Client: My target is homoserine kinase from leotiomyceta: MPLKPEDASRIEVPLSEVLPSPAGGVDTGKKPPEPPVGIGHHIEFPWNKEIKAVAIVPGFVVPTAEARAVLPEKYARNDVTFNLQRIALLPVALGQSPPDPELIHLAMQDRIHQPYRQTLIPGLCQVVESMSPKTQPGFLGVCLSGAGPTILALATSNFEEIANKIIEKTQVAQRE

My starting minibinder is: RYRLALNGVFIIDASDDAKRLKSPDPDFKPAVFDVDAKLTVPLDDDGIDPDDVNDIDVDKIPE

Predicted structure:
């Protein structure tokens, strides 16, 4: 997905709000071959405003180093391909109007980090396996926010019910 | 402003005017956010690592 060459895929909007770029002001990404500063050229994707983020912050901490340590050193090619397909699909699905809950849920599947990191968050596996748009109206999908332990759900409605159901499943797992 | 990392890859900006949700367990602090900014993808390895997105302080969100 090359945004570097120029701009054939350019957004068509001269984004004076694009911050910051390699030296030279407007971020074209093509001037120096040297490493850019912290924020390089990036693209804003459409996001359907009906889709809200529900964050559930547990009372415990998982240090990022521990969350990285549970990841494997190598991945099966099939799992990498699976994830690339979902990641490519997800921004398209999030921009659709009306949203397609089953498509978003499918696009939020992950084989690269969540199967490993969810072992650090009791109950998250049960949440991922049991909740779907079919079983919980308004729910679209759930993932870890970054390394966790914050759980991030996407939803269009029923936010408190969704959050409570996630919390209850993690409570049950912790008591077992 | 709050940042979340979606699916280990995308960074999204969540609205400052989030709404705290009622929780059945005081050890869990849920909140709902509008998403103000679009998905962000850094173009190189020097960008923000989604693993380092961890700045929600739910205690600062009004009930």
């Amino acid at each position: 997905m090359p945004l570097k060459p120029e701009d054939a895929s350019r957004i068509e909007v001269p984004l004076s709000e694009v911050l910051p770029s390699p030296a030279g002001g407007v971020d074209t990404g093509k001037k120096p071959p040297e490493p850019p500063v912290g924020i390089g050229h990036h693209i804003e994707f459409p996001w359907n405003k009906e889709i809200k983020a529900v964050a559930i912050v547990p009372g415990f901490v998982v240090p990022t180093a521990e969350a990285r340590a549970v990841l494997p050193e190598k991945y099966a090619r099939n799992d990498v391909t699976f994830n690339l397909q979902r990641i490519a699909l997800l921004p398209v699905a999030l921009g659709q109007s009306p949203p397609d809950p089953e498509l978003i849920h499918l696009a939020m599947q992950d084989r690269i980090h969540q199967p490993y990191r969810q072992t650090l968050i009791p109950g998250l596996c049960q949440v991922v396996e049991s909740m779907s748009p079919k079983t919980q109206p308004g729910f679209l999908g759930v993932c870890l926010s970054g390394a966790g332990p914050t759980i991030l759900a996407l939803a269009t409605s029923n936010f408190e019910e969704i959050a409570n159901k996630i919390i209850e499943k993690t409570q049950v797992a912790q008591r077992e | 402003r709050y940042r979340l990392a979606l699916n280990g890859v995308f960074i999204i900006d969540a609205s400052d005017d989030a709404k705290r949700l009622k929780s059945p367990d005081p050890d869990f602090k849920p909140a709902v956010f509008d998403v103000d900014a679009k998905l962000t993808v850094p173009l190189d390895d020097d960008g923000i690592d989604p693993d380092d997105v961890n700045d929600i302080d739910v205690d600062k969100i009004p009930e």

How does it sit?

Consultant: Every structure and binding effect here is computed, not measured. The binder's strand from K29 to F33 pairs with the target's A53 to V57. Binder L6 and F10 lie in a hydrophobic patch around target L90, while binder D49, D51 and D52 form salt bridges with target R68.

Client: Would D25E make the complex more or less stable?

Consultant: About equally stable, by prediction. The longer loop residue keeps its hydrogen bond to target Q171 and reaches I167, but binder P24 loses its contacts. The starting design stays.

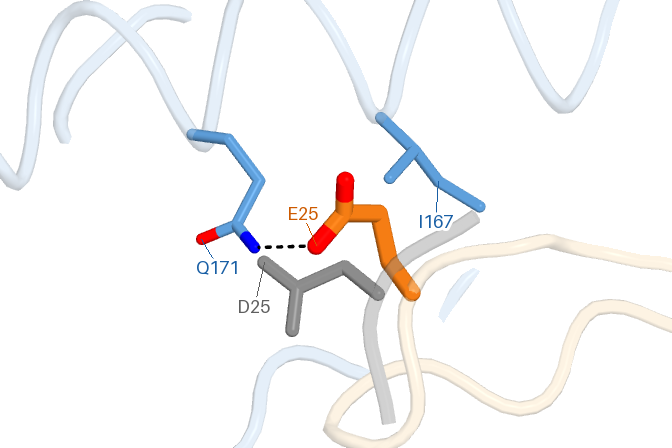
D25E beside target I167 and Q171, with the old side chain gray, the new one orange and target residues blue. Only one of the repeated predictions is pictured each time, with dashes for its possible hydrogen bonds; the text follows the consensus of the predictions, so the two can differ.

Client: Do I11V, S15D and D16G together weaken or strengthen the grip?

Consultant: They weaken the predicted grip greatly, and the variant cannot be placed reliably on the target. None of the original residues, I11 in a strand and the others in a loop, has a steady target contact. Disturbed folding is possible, but the contacts offer no explanation.

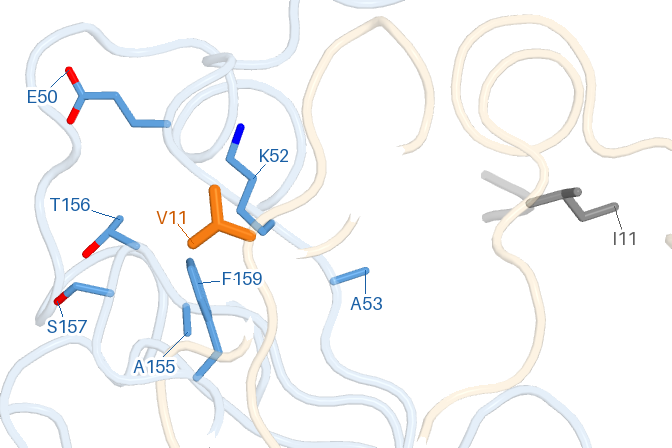
I11V, with the variant laid onto the earlier pose, near target K52, A53 and F159.

Client: Is K22E a gain-of-affinity substitution?

Consultant: No, predicted affinity is essentially unchanged. This loop position now puts a negative charge near target E160, yet still hydrogen-bonds to it through the backbone, which may explain the tolerance.

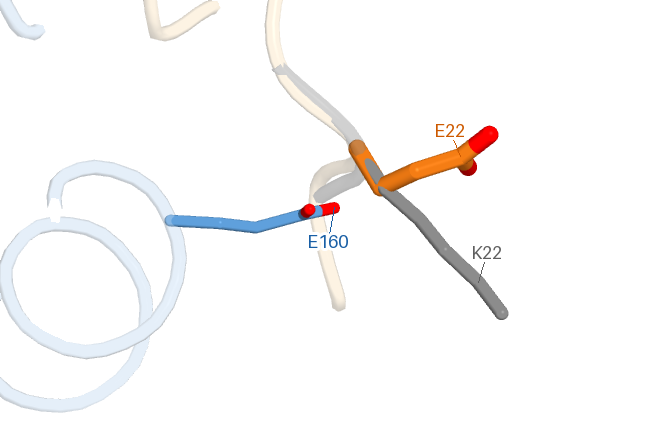
K22E beside target E160.

Client: Could L6M, F33M and D34Y weaken the interaction?

Consultant: Unlikely; it is predicted to stay similar. M6 remains in the hydrophobic patch, trading target W47 for C143, and M33 preserves the strand pairing. Y34 rests against target K52 without the former salt bridge, so that charge pair seems dispensable here.

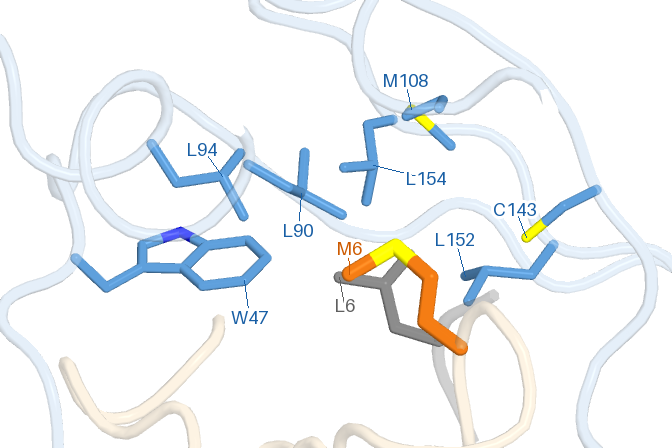
L6M among target W47, L90, C143, L152 and L154.

Client: With L21F, A31E and L39I, is the complex more or less stable?

Consultant: Less stable in the model. F21 adds contact with target A163, and E31 keeps its backbone pairing. Strand residue I39 gains a backbone bond to target I43 but loses W47 and P91. Its earlier branching may fit that surface poorly, though no single substitution can be blamed.

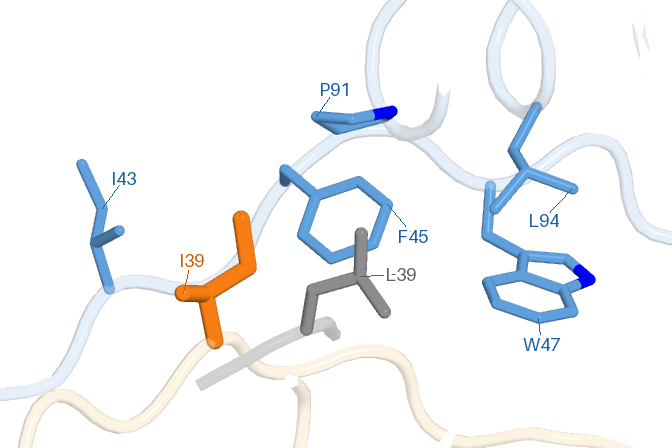
L39I near target I43, F45, W47 and P91.

Client: What do K22Y, F28W and K29F do to the grip?

Consultant: The predicted grip hardly changes. Y22 keeps the backbone bond to target E160. On the paired strand, W28 extends to target V57, F60 and I151, and F29 leans on V57. There is room for larger rings, but no evident reward.

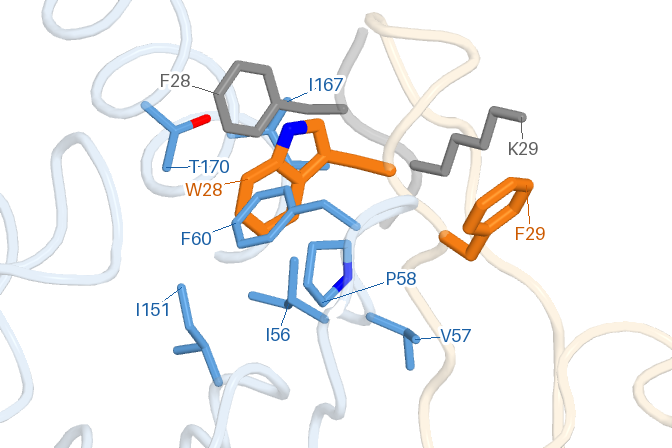
F28W and K29F near target I56, V57, P58, F60 and I167.

Client: Do N7Q, F33L and I56K improve affinity?

Consultant: No, computed affinity stays about level. Q7, another amide, preserves the loop's hydrogen bond to the backbone of target M108. L33 keeps its strand pairing but loses target A55, and K56 leaves target V57. New hydrogen bonds from binder D55 to target S145 and T150 may compensate.

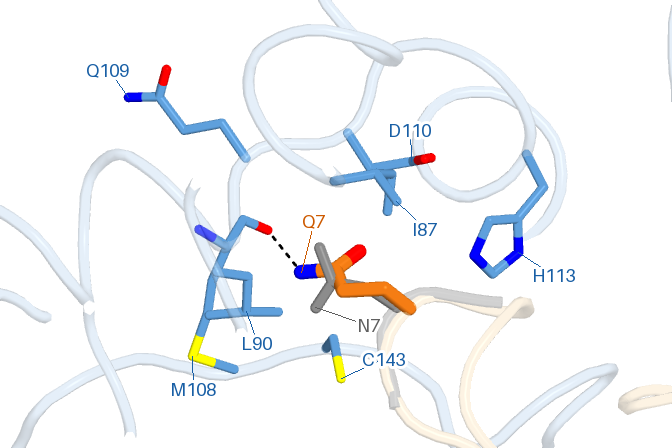
N7Q near target L90 and M108.

Client: Could P30I weaken the interaction?

Consultant: Unlikely; it is predicted to strengthen it. Both residues touch A163 and I167 on a target helix, so new partners do not explain the gain. Isoleucine favors strands and restores the backbone NH that proline lacks, plausibly steadying the paired strand. This becomes the best design so far.

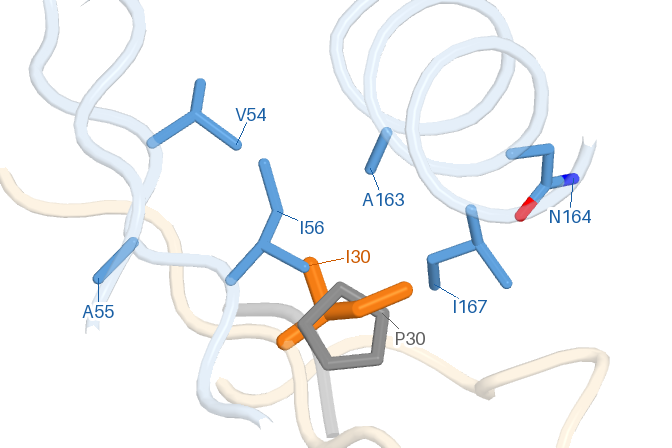
P30I near target A163 and I167.

Client: Would adding D34E, A37D and I48E make that complex more or less stable?

Consultant: About equally stable, as modelled. Among these loop residues, E34 keeps the salt bridge to target K52, and D37 gains a backbone bond to W47 and touches K49. E48 loses isoleucine's contacts with target G38 and I39, perhaps offsetting that. None is carried forward.

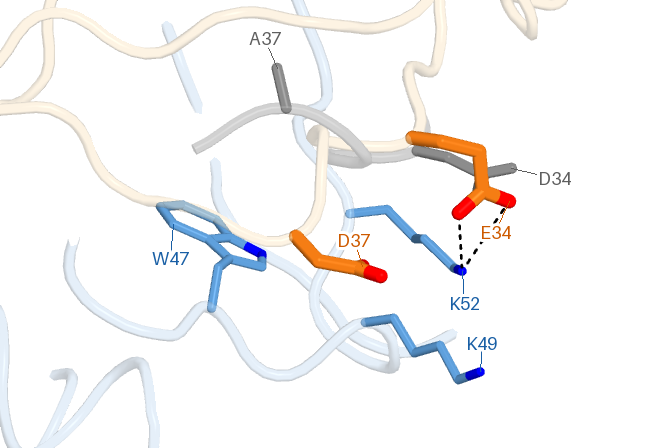
A37D and D34E near target W47, K49 and K52, with the old binder laid onto the new pose.

Client: Do I30H, K38R and V53A weaken or strengthen the grip?

Consultant: They weaken it sharply in the prediction. R38 forms a salt bridge with target E44 and A53 a backbone bond to target S145, but binder D52 loses its bridge to target R68. H30 puts a polar ring against hydrophobic target I56, A163 and I167, a plausible but unisolated cause.

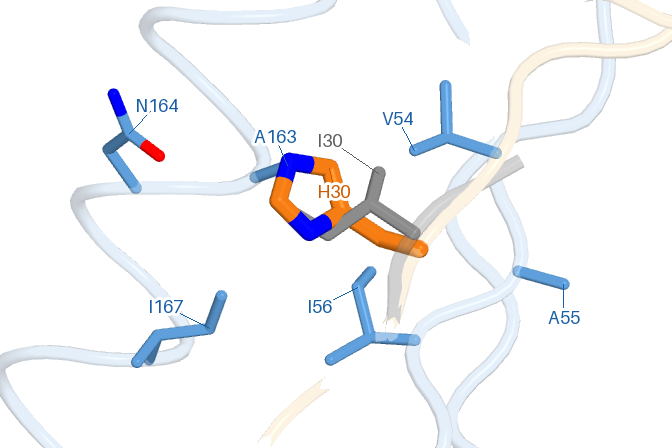
I30H near target I56, A163 and I167.

Client: Is A37D alone a gain-of-affinity substitution?

Consultant: No, expected affinity is about the same. The backbone bond to target W47 appears again, while binder L6 loses contact with that ring. The best design so far still carries only P30I.

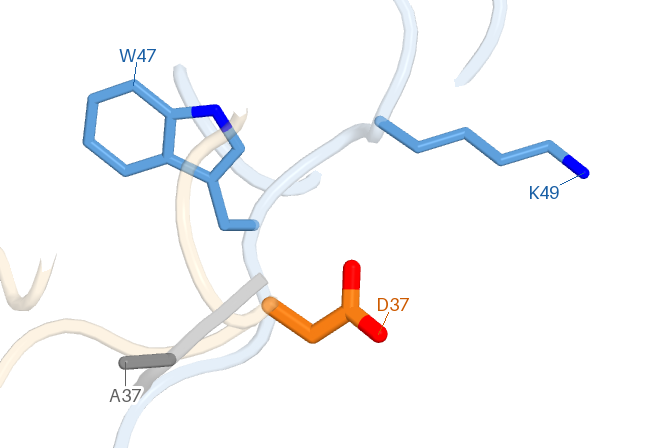
A37D near target W47 and K49, with the old binder laid onto the new pose.

Client: Could D34V, K38N and I48D weaken the interaction?

Consultant: Unlikely; the prediction is stronger binding. V34 replaces the salt bridge to target K52 with simple packing, and binder V32 also meets K52. N38 keeps target H42 but loses E44, and D48 has no steady contact. These mostly lost contacts do not explain the gain. All three substitutions enter the best design so far.

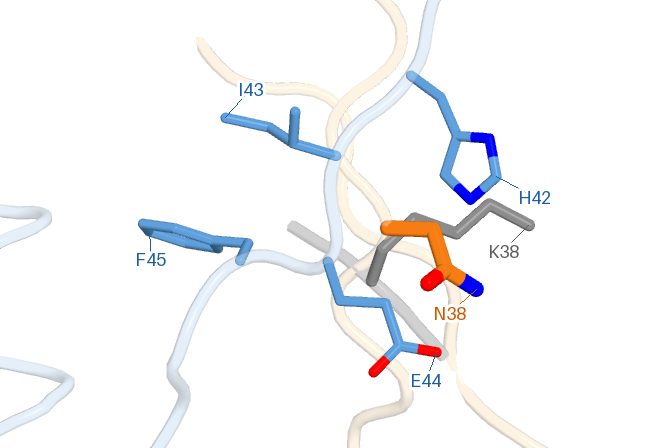
K38N near target H42 and E44.

Client: With N7F, D27S and F33E, is the complex more or less stable?

Consultant: Much less stable, by prediction. F7 touches many target residues, including I87, L90 and D110, but cannot make asparagine's hydrogen bond to M108. S27 and E33 keep their backbone bonds, though E33 loses target A55. Extra hydrophobic contact may be a poor exchange for that polar anchor, although the other substitutions could contribute.

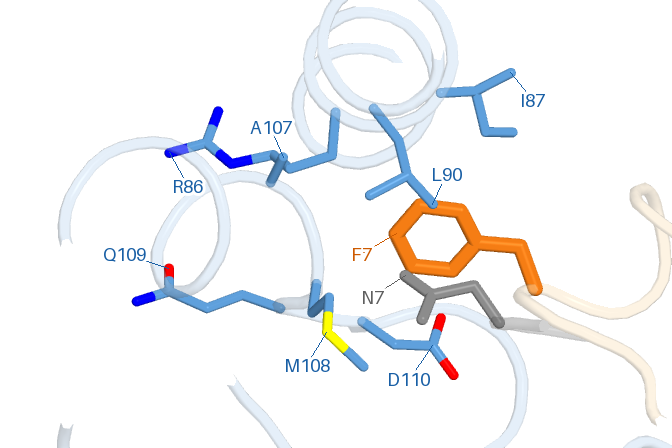
N7F near target I87, L90, M108 and D110.

Client: How do V34E, A37D and N38K affect the grip?

Consultant: They strengthen the predicted grip. E34 forms a salt bridge with target K52, and the restored K38 forms one with E44. D37 and binder L39 gain backbone bonds to target W47 and F45. Matching charges and closer backbone pairing plausibly act together, and this becomes the best design so far. It differs from the earlier D34E, A37D, I48E variant only in having D48, which suggests that position matters in a way its contacts do not reveal.

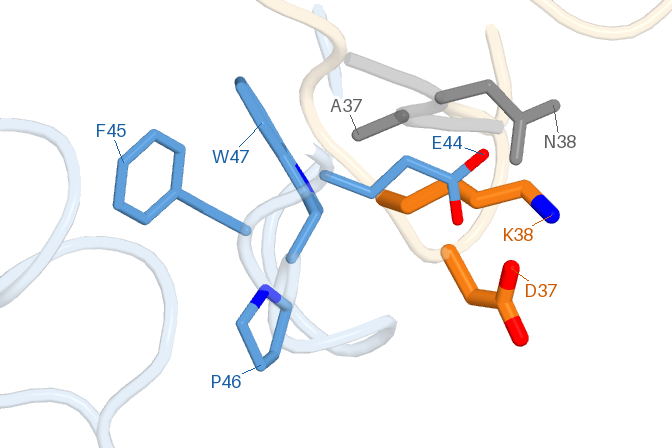
A37D and N38K near target E44, F45 and W47, with the old binder laid onto the new pose.

Client: Is D51W a gain-of-affinity substitution?

Consultant: No, it greatly reduces predicted affinity. The loop aspartate bridges two target arginines, R68 and R117. Tryptophan gives up both and lies against I112 and H113 instead. Binder D52 picks up R117, but binder A5 and D37 each lose a backbone bond. This site appears to need a small acid.

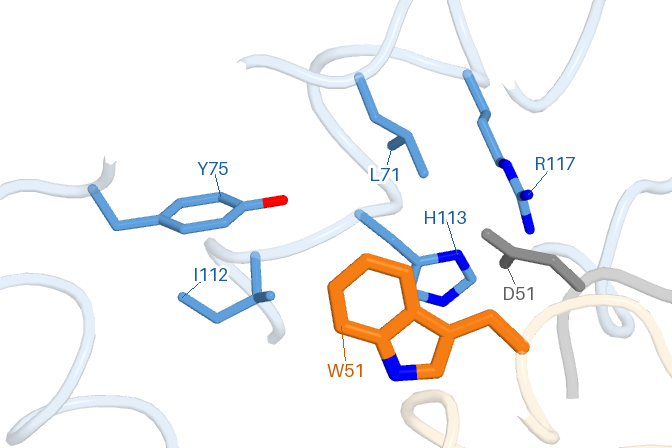
D51W near target I112, H113 and R117, with the old binder laid onto the new pose.

Client: Could D45P weaken the interaction?

Consultant: Yes, the model expects it to. Neither residue steadily touches the target, so the effect is presumably indirect. Proline may constrain this loop and shift the binder: its A5 loses a backbone bond to target G146, and its L6 loses W47.

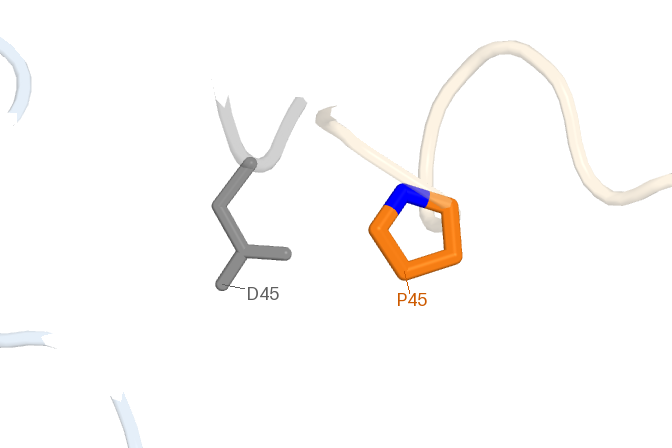
D45P, with the old binder laid onto the new pose and no target residue close enough to draw.

Client: Would N7I, A31N and V35A make the complex more or less stable?

Consultant: Far less stable, as computed. I7 touches target I87, L90 and M108 but loses the hydrogen bond. N31 keeps its strand pairing, and the smaller A35 still meets target W47. Both hydrophobic replacements at position 7 accompany large losses while glutamine is tolerated, which points toward an amide, though none is tested alone.

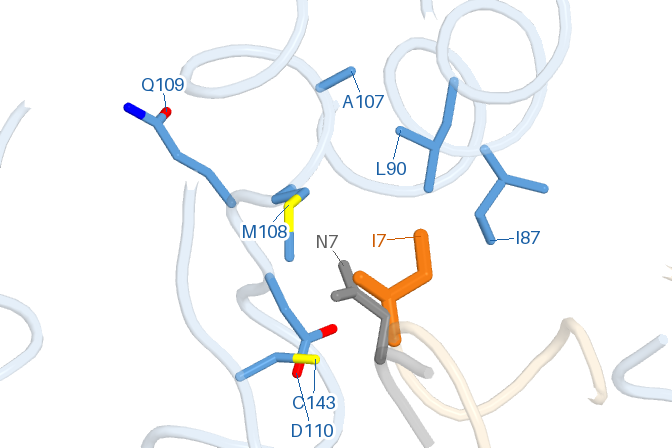
N7I near target I87, L90 and M108.

Client: Do F33L, D37G and D44S weaken or strengthen the grip?

Consultant: They weaken the modelled grip. L33 loses target A55, G37 keeps the backbone bond to W47, and loop residue S44 moves from target G40 to H41. F33L is tolerated in an earlier combination, so glycine's flexibility or the removal of two acids may matter more.

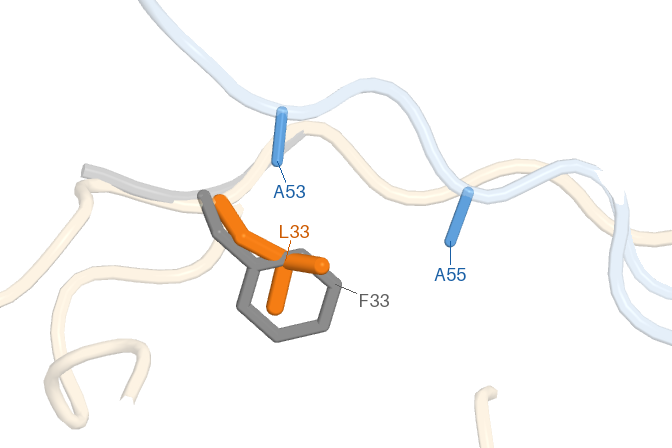
F33L beside target A53 and A55.

Client: Do F33L, D37G and D44T improve affinity?

Consultant: No, they reduce predicted affinity. L33 rests on target A53 instead of A55, G37 keeps its backbone bond, and T44 only grazes target H41. Binder L6 again loses target W47. Threonine does not rescue the combination, and the cause remains unresolved.

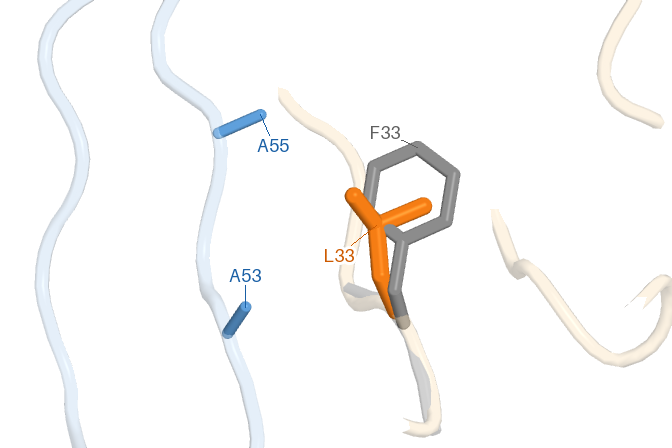
F33L beside target A53 and A55.

Client: Which design is best overall?

Consultant: The one carrying P30I, D34E, A37D and I48D, predicted to bind far better than the start: RYRLALNGVFIIDASDDAKRLKSPDPDFKIAVFEVDDKLTVPLDDDGDDPDDVNDIDVDKIPE

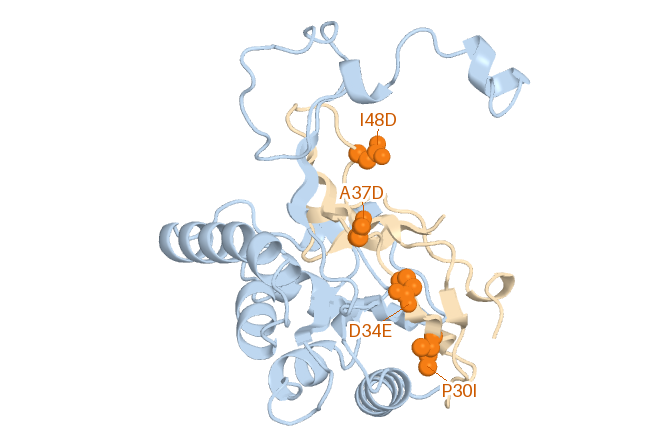
The final complex, target pale blue and binder pale orange, with side chains that differ from the start as orange spheres.

Client: What does this target want from a binder?

Consultant: The predictions favor a strand paired with target A53 to V57, with isoleucine at binder position 30 against target A163 and I167, and an aromatic at 28. They favor keeping hydrophobic binder L6, F10 and L39 around target W47, L90 and P91, and an amide at 7 bonded to the backbone of target M108.

They also favor matching charges. Binder D51 meets target R68 and R117, supported by D49 and D52 at R68. Binder E34 and K38 meet target K52 and E44, though those pairs help only in combination, alongside D37 and D48.

The clearest things to avoid are a bulky aromatic at binder position 51 and proline at 30 or 45. Hydrophobic residues at 7, histidine at 30 and glycine at 37 are suspect, on evidence from combined substitutions. More contacts alone do not ensure better predicted binding, and residues away from the interface cannot be assumed free to change.